# Nanobody variants against a BrnT family toxin

Target, a BrnT family toxin: MFFEWDEGKNQSNIRKHGIDFADVPDMFNHPMLIRRDEDVECAEERWVSLGWLKALIGVVVYTERRGEVIRIISARKATKREARYYDQIIEN

Starting nanobody, numbered sequentially along the chain: EVQLVESGGGLVKPGGSLRLSCAASGFAVSSYIMAWFRQAPGKEREFVSAIGLFGITDYADSVKGRFTISRDNAKNSLYLQMNSLRAEDTAVYYCAAASPSTDDYRDPANYDYWGQGTLVTVSS

Predicted structure:
């Protein structure tokens, strides 16, 4: 599994959310709640994951490209309600 | 082309109920954070309710327990059921949509798409 991103978007994400995309690959080593973008006519599948970003619950938007490549689009901290939802579903 | 079209506004007596609808086109409502905002004359637009990607809901304190947000993915529509209406609920109600990357559902500046609004008047 390979990860890629636009570095300009990463710098913007760090400024806005305090999350470096370089920390996102570790989320894929822990349980995630994953939701497919239901715009099913997109050429690339888009996904939203709720899961561990180091020491906090986070939300990551990404696409899957051919050949096991994950392209990271955005990453942020989960809201209080989102984190509670994760705890109710995954940690039970 | 993205469009959000609200309907269901009208005149209702205090204590009454009203159901607002928002028909979306150009995107799937299930793929966005969807919200209702309202604006009374001379006031700033204020948050009413939002529904997130996993169906997680949020409500302003002033409407909690009286209003229910929902969406119907098959009809690509967002709804707001308003019960126990009060005079202070009188406003133009707006449907709005935001990217999943949005970290503050309550901030109108985070919403990319807006409907034209539907007027709700609560009066004797």
């Amino acid at each position: 599994m390979f990860f890629e991103w636009d570095e300009g978007k990463n710098q913007s994400n760090i400024r806005k959310h305090g999350i470096d995309f370089a920390d996102v690959p570790d989320m894929f080593n822990h349980p995630m709640l994953i939701r497919r973008d239901e715009d099913v006519e997109c050429a690339e599948e888009r996904w939203v994951s709720l899961g561990w970003l180091k020491a906090l619950i986070g939300v990551v938007v990404y696409t899957e490209r051919r050949g096991e490549v994950i392209r990271i689009i955005s990453a942020r901290k989960a809201t209080k309600r989102e984190a509670r939802y994760y705890d109710q579903i995954i940690e039970n | 082309e993205v469009q959000l079209v609200e309907s269901g506004g009208g005149l209702v007596k205090p204590g009454g109920s009203l159901r607002l609808s928002c028909a979306a086109s150009g995107f799937a409502v299930s793929s966005y954070i969807m919200a209702w905002f309202r604006q009374a004359p001379g006031k700033e637009r204020e948050f009413v309710s939002a529904i997130g990607l996993f169906g997680i809901t949020d409500y302003a304190d002033s409407v909690k327990g009286r209003f229910t947000i929902s969406r119907d993915n098959a009809k690509n529509s967002l709804y707001l059921q308003m019960n126990s209406l009060r005079a202070e609920d009188t406003a133009v109600y707006y449907c709005a949509a935001a990217s999943p990357s949005t970290d503050d559902y309550r901030d109108p500046a985070n919403y990319d798409y807006w409907g034209q609004g539907t007027l709700v008047t609560v009066s004797s």

All structures and outcomes below are computed predictions, not measurements.

## The CDR3 and CDR2 loops

Candidate: S101M; predicted classification: affinity-enhancing. In the binder's CDR3, Ser101 had only grazed target His17, Val61, Ser74 and Arg76. Methionine settled against target Val59, Val61, Ser74, Ala75 and Arg76. Covering this partly nonpolar surface probably outweighed the hydrogen bonds lost from binder Thr102 and Tyr105. This candidate became the running best.

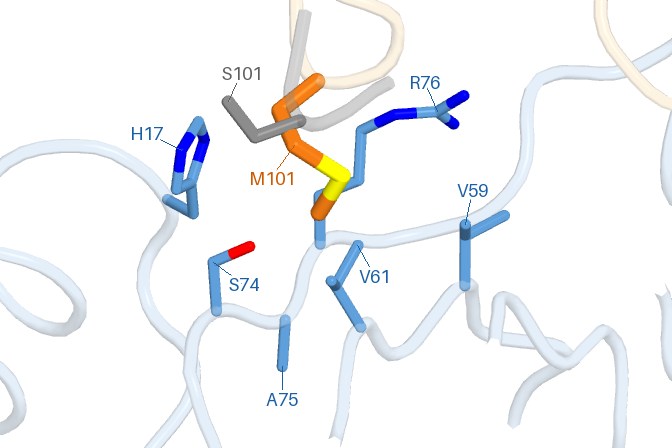
S101M, with the old side chain gray, the new one orange, and target residues including Val59, Val61 and Arg76 blue. Here and below, any dashes link polar atoms that lie close in one sampled model; a bond that most other predictions lack is treated as absent in the text.

After F54S and T102R, the binder was predicted to bind far more loosely. Its Phe54, in CDR2, had rested against target Leu33, Arg35, Leu50 and Tyr85, and the variant could not be placed reliably. Serine may have left that patch uncovered, or the new arginine may have repelled target Arg76.

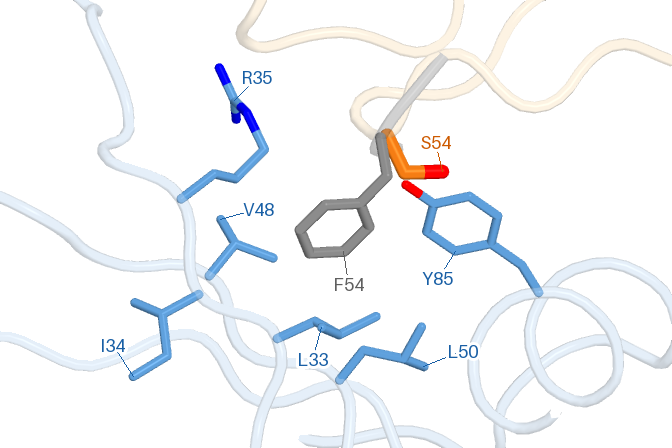
F54S laid onto the earlier pose, beside target Leu33, Arg35, Leu50 and Tyr85.

When G26K and Y105Q were applied, binding was expected to persist about unchanged. Binder Lys26 just reached target Glu41, while position 105 traded glancing contact with target Thr79 and Arg81 for equally light contact with Thr79 and Glu82. Neither replacement was kept.

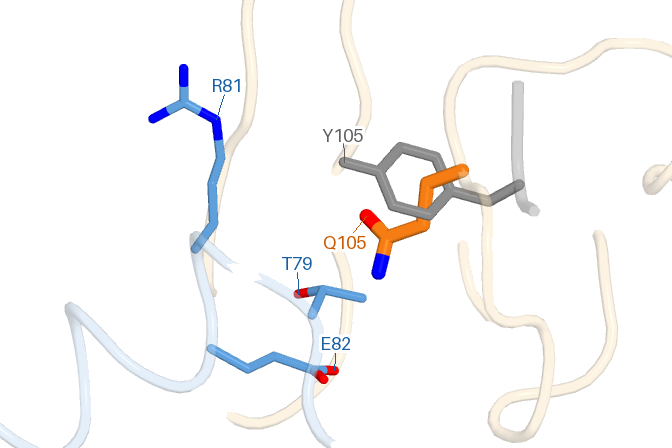
Y105Q beside target Thr79, Arg81 and Glu82.

Candidate: L53K with I56H; predicted classification: strongly affinity-reducing. Binder Leu53 had leaned on target Val48, and binder Ile56 on target Arg81, Glu82 and Tyr85. No dependable complex emerged, perhaps because these CDR2 positions needed nonpolar side chains.

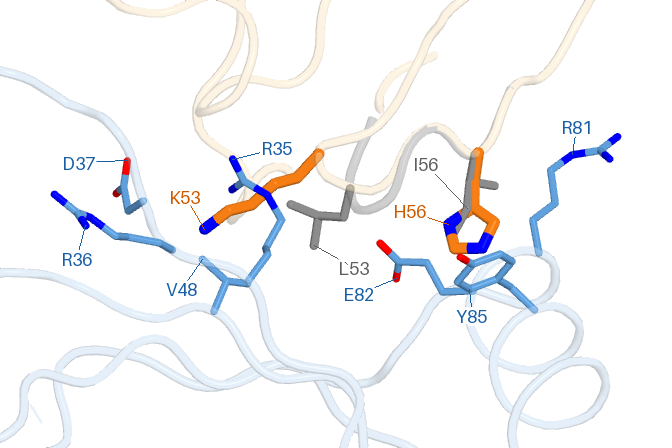
L53K and I56H laid onto the earlier pose, near target Val48, Arg81, Glu82 and Tyr85.

After P100L and D103E, the binder was predicted to bind much more tightly. Its Leu100 retained the backbone hydrogen bond to target Arg76. Binder Glu103 preserved the hydrogen bond to target His17 and, one carbon longer than aspartate, also lay against Arg76. Either that reach or a backbone freed from proline could have helped. Both replacements entered the running best.

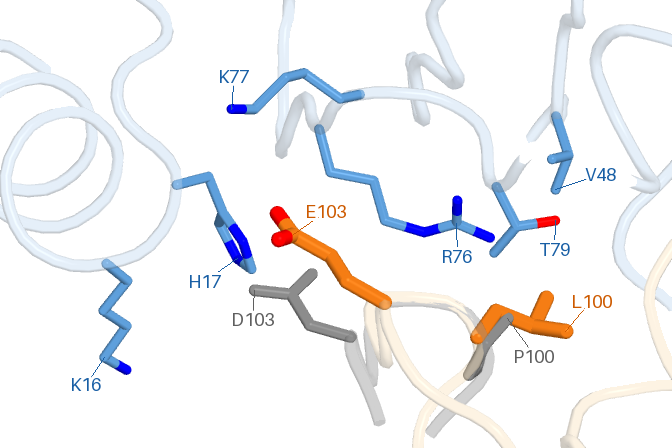
P100L and D103E beside target His17 and Arg76.

## Binder position 54 and CDR1

When F54Y and L100T were applied, binding was expected to weaken sharply. Binder Tyr54 kept most of the ring's contacts and hydrogen-bonded to the backbone of target Leu33, but lost target Ile34. Binder Thr100 retained the backbone bond to target Arg76. These modest shifts did not explain so large a loss.

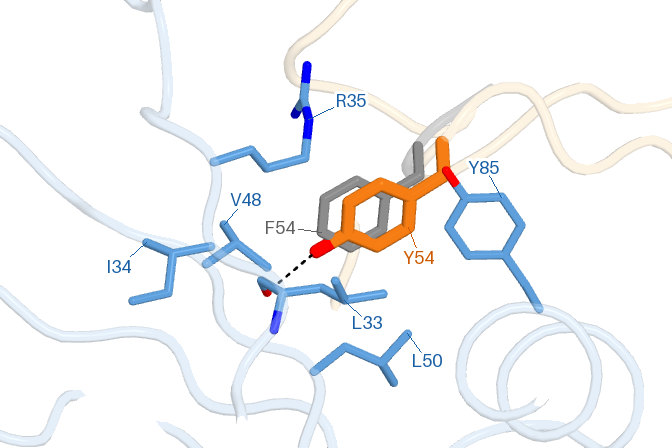
F54Y beside target Leu33, Ile34, Arg35, Leu50 and Tyr85.

Candidate: S31R with F54Y; predicted classification: strongly affinity-reducing. In CDR1, binder Ser31 had hydrogen-bonded to target Asp37 and the Asp39 backbone. The variant's placement was uncertain. Arginine may have been too bulky despite its complementary charge, though tyrosine at binder position 54 was again a suspect.

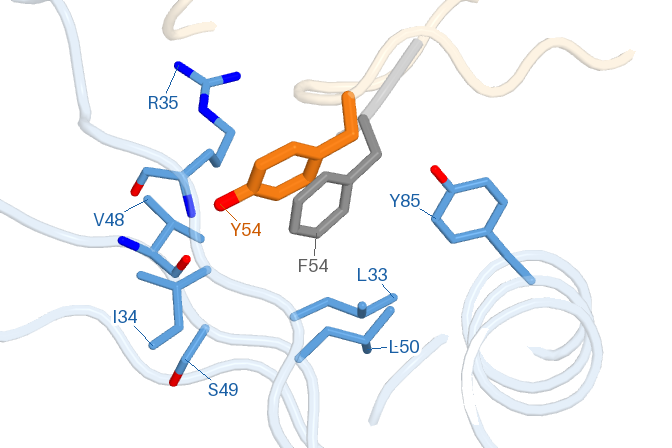
F54Y laid onto the earlier pose, near target Leu33, Leu50 and Tyr85.

After I33F, the binder was predicted to hold far more loosely. Its Ile33 had made no lasting target contact. Phenylalanine brushed target Arg76 and Glu82, while binder Glu103 lost its hydrogen bond to target His17, suggesting that the larger ring disturbed CDR3.

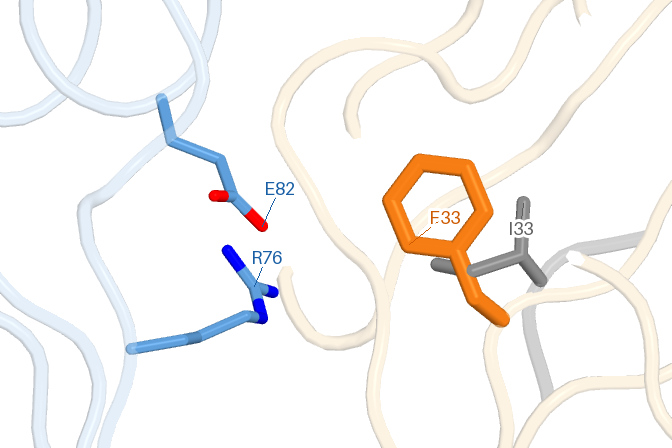
I33F beside target Arg76 and Glu82.

## Around binder positions 101 and 56

When M101Y and T102D were applied, binding was expected to weaken greatly. Binder Met101 had lain along target Ser74, Ala75 and Arg76, whereas Thr102 had hardly engaged the target. No reliable arrangement was found; a rigid tyrosine may not have fitted where methionine could bend.

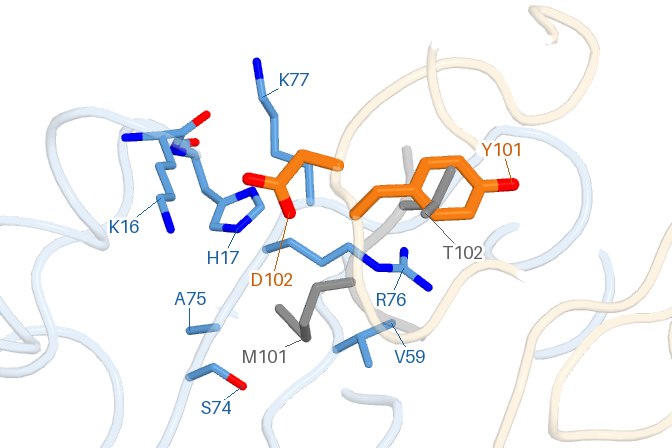
M101Y and T102D laid onto the earlier pose, near target Ser74, Ala75 and Arg76.

Candidate: M101G with Y105G; predicted classification: strongly affinity-reducing. Binder Gly101 only skimmed target His17 and Arg76. Binder Tyr105, which in the running best met target Thr79 and hydrogen-bonded to Glu82, gave way to a glycine without stable contacts. The glycines probably both uncovered the target surface and loosened CDR3.

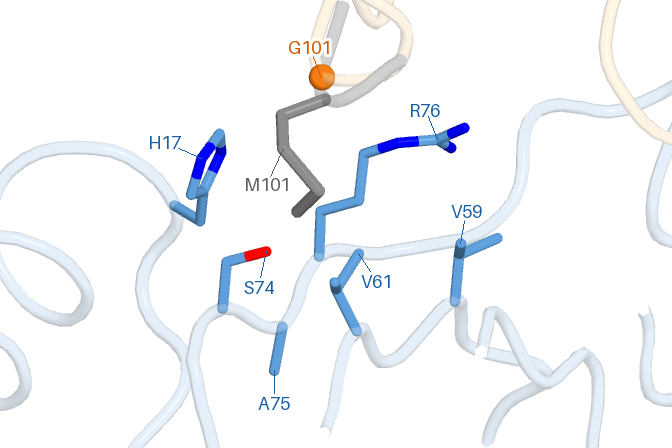
M101G beside target His17, Ser74, Ala75 and Arg76.

After L53W and M101T, the binder was predicted to bind much more weakly. Its Leu53 had nestled among target Arg35, Val48 and Val59, and the variant had no trustworthy placement. Tryptophan may have crowded that site, while threonine likely lacked methionine's reach.

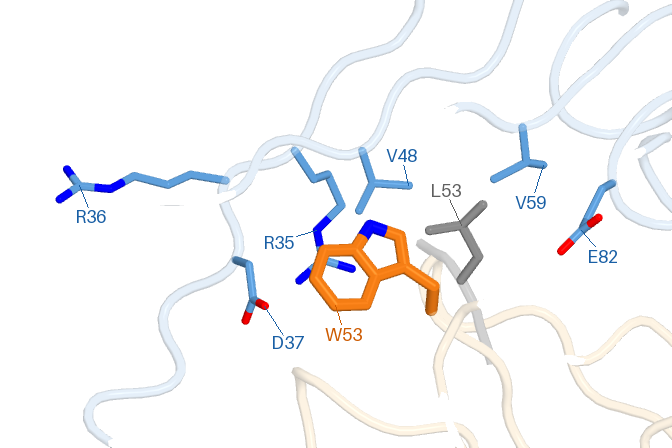
L53W beside target Arg35, Val48 and Val59.

When I56K was applied, binding was expected to weaken severely. Binder Ile56 had rested on target Glu82 and Tyr85, and lysine alone was enough to leave the complex uncertain. Although a glutamate lay nearby, lost nonpolar contact and repulsion from target Arg81 plausibly dominated.

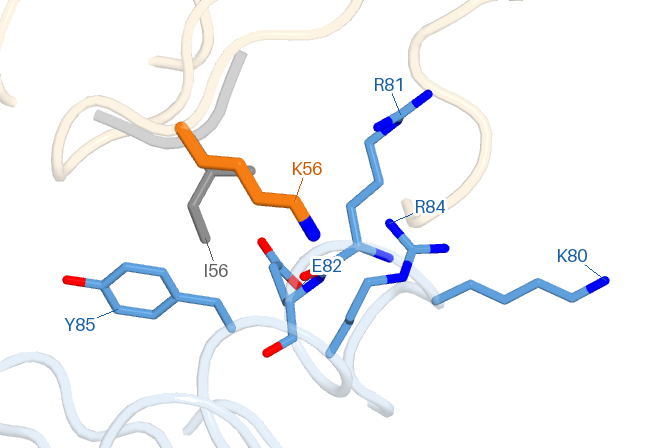
I56K laid onto the earlier pose, near target Arg81, Glu82 and Tyr85.

Candidate: M101S with T102V; predicted classification: strongly affinity-reducing. Restoring serine at binder position 101 left only faint contact with target His17 and Arg76, and binder Val102 stayed as peripheral as threonine. Given the earlier S101M result, losing methionine was the likelier cause.

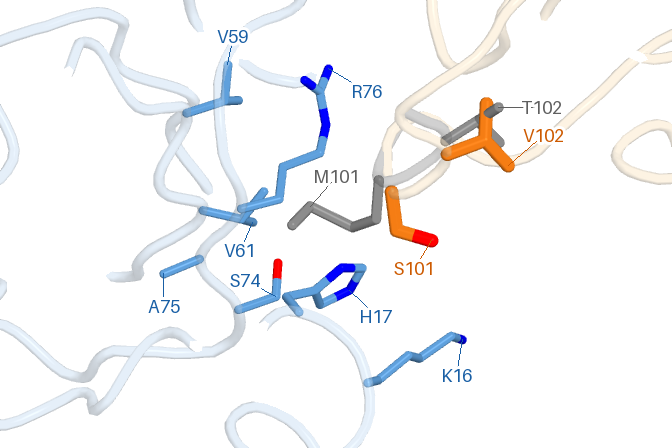
M101S and T102V beside target His17, Ser74, Ala75 and Arg76.

After M101Y and Y105K, the binder was predicted to attach far more loosely. It could not be positioned with confidence, as with the previous Tyr101 candidate. Poor ring fit may have recurred, but the pair also removed binder Tyr105, a partner of target Thr79 and Glu82.

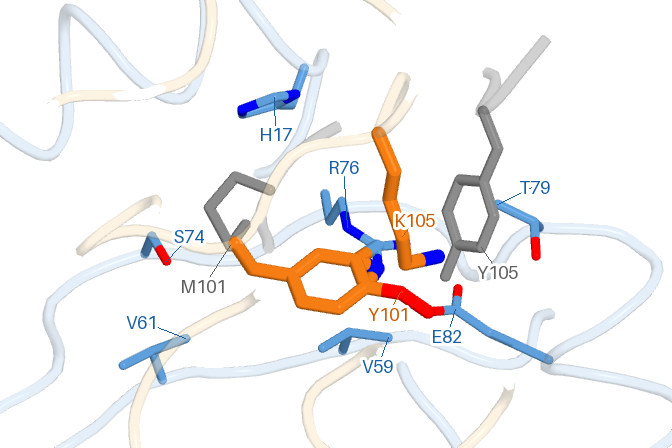
M101Y and Y105K beside target Ser74, Arg76, Thr79 and Glu82.

When I56V was applied, binding was expected to stay about the same. Binder Val56 still met target Tyr85 and leaned on Arg81 in place of Glu82. A smaller aliphatic side chain thus seemed tolerated, but the running best kept isoleucine.

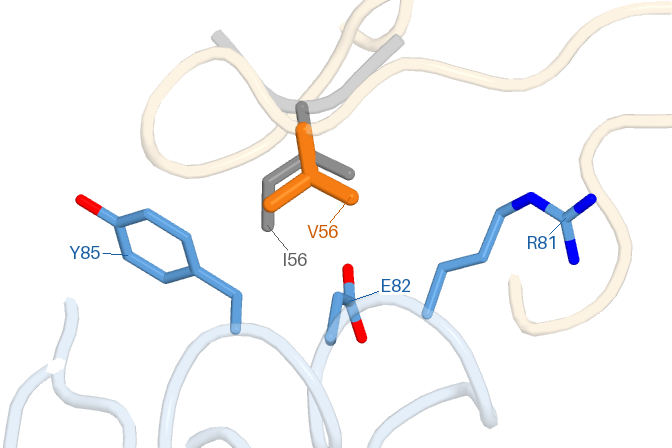
I56V beside target Arg81, Glu82 and Tyr85.

Candidate: G55D with I56L; predicted classification: affinity-enhancing. Binder Leu56 maintained contact with target Glu82 and Tyr85, and binder Asp55, like glycine, had no steady partner. Elsewhere, binder Thr57 gained a backbone hydrogen bond to target Arg81 and binder Met101 reached target Val59 and Val61, although binder Phe54 lost target Ile34. Either replacement may have subtly reseated the loops. Both joined the running best.

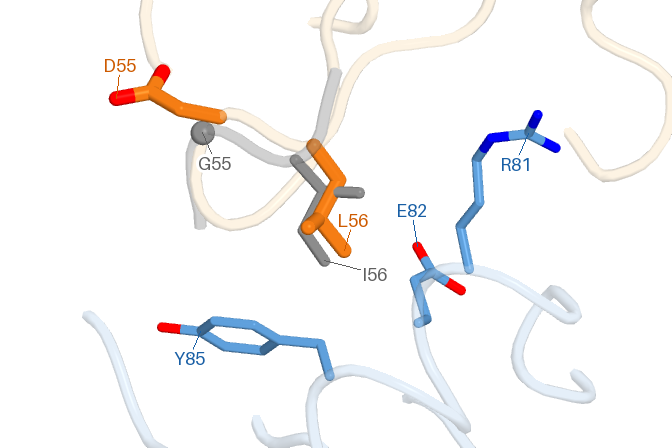
G55D and I56L near target Arg81, Glu82 and Tyr85.

## The target's valines and acidic loop

After F27E and L53Y, the binder was predicted to bind far less tightly. Its Tyr53 kept target Arg35 and Val48 but lost Val59, and hydrogen bonds from binder Ser31 to target Asp39 and binder Thr57 to target Arg81 disappeared. The ring may have displaced the loops, or binder Glu27, now out of contact, may have been repelled by Asp39.

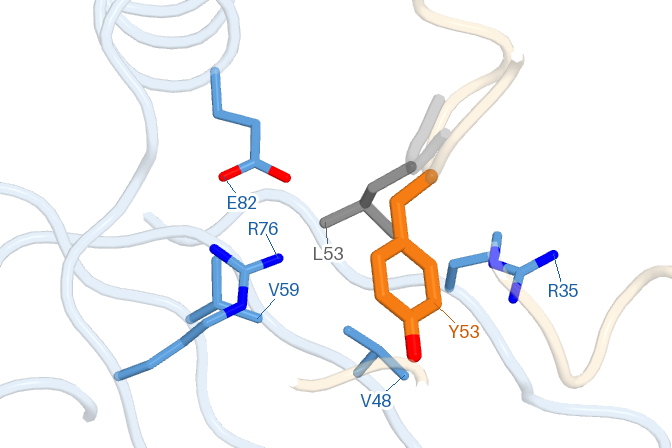
L53Y beside target Arg35, Val48 and Val59.

When L53V and Y105K were applied, binding was expected to weaken markedly. Binder Val53 lost target Arg35 and Val59 and only grazed Val48, while binder Met101 slipped off target Val59 and Val61. Binder position 105 was peripheral before and after, so valine's shorter reach was a plausible, though not isolated, cause.

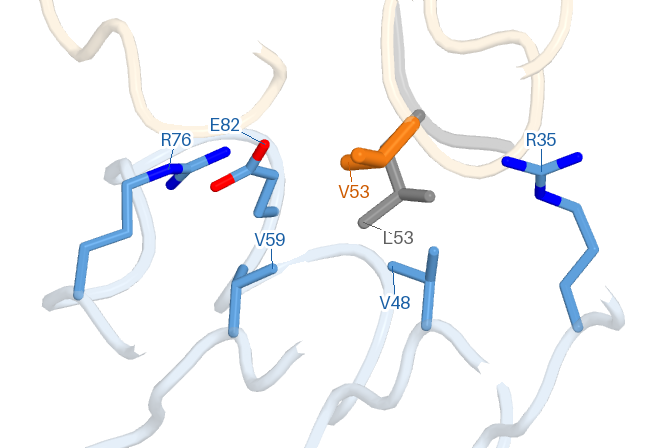
L53V beside target Arg35, Val48 and Val59.

Candidate: F27K with M101F; predicted classification: strongly affinity-reducing. Binder Phe27 had scarcely met target Asp39, whereas lysine formed salt bridges to Asp39 and Glu41. Binder Phe101 kept methionine's partners and added target His17. These apparently favorable contacts did not account for the loss.

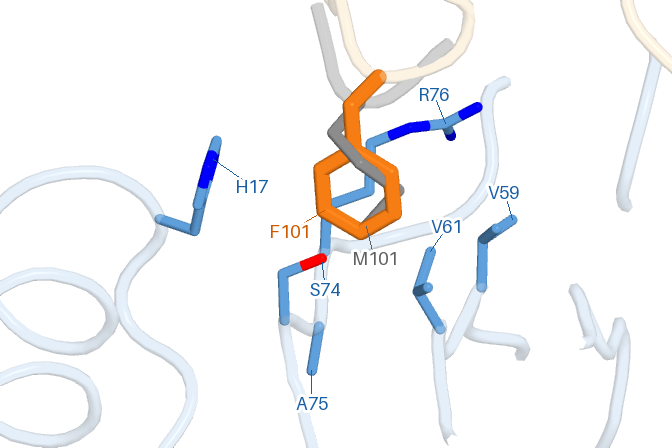
M101F beside target His17, Val59, Val61 and Arg76.

## The whole interface

The overall best carried G55D, I56L, P100L, S101M and D103E. Its interface was modelled with confidence, and its predicted binding was far better than that of the starting nanobody.

Final sequence: EVQLVESGGGLVKPGGSLRLSCAASGFAVSSYIMAWFRQAPGKEREFVSAIGLFDLTDYADSVKGRFTISRDNAKNSLYLQMNSLRAEDTAVYYCAAASLMTEDYRDPANYDYWGQGTLVTVSS

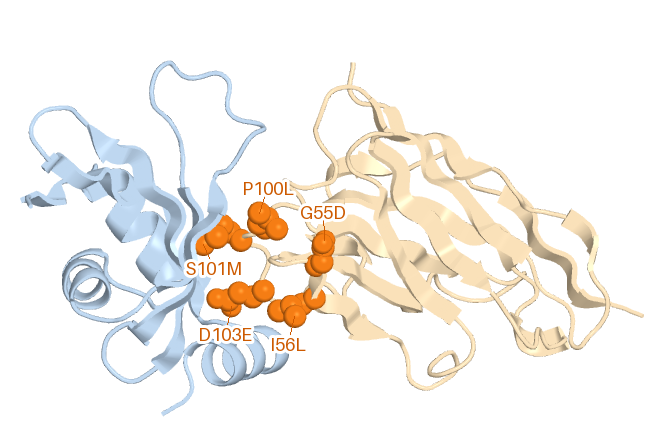
The final complex, with the target pale blue, the binder pale orange and the side chains that differ from the start as orange spheres.

The predictions favored a closely fitted nonpolar core. Binder Leu53 sat against target Arg35, Val48 and Val59; binder Phe54 against target Leu33, Arg35, Leu50 and Tyr85; and the binder's long, flexible Met101 across target Val59, Val61 and Ser74 to Arg76. Binder position 56 suited an aliphatic side chain beside target Tyr85, with leucine alongside Asp55 faring best.

Polar contacts surrounded this core. The binder's small Ala28, Ser30 and Ser31 hydrogen-bonded along target Arg35 to Asp39. Binder Glu103 and Asp58 offered acidic groups to target His17 and Arg81, respectively, while binder Leu100 and Thr57 made backbone hydrogen bonds to target Arg76 and Arg81.

The predictions most clearly disfavored lysine at binder position 56, phenylalanine at 33 and serine at 101. Paired replacements also argued, less conclusively, against resizing or charging Leu53, making Phe54 more polar, and exchanging Met101 for other short side chains or aromatic rings.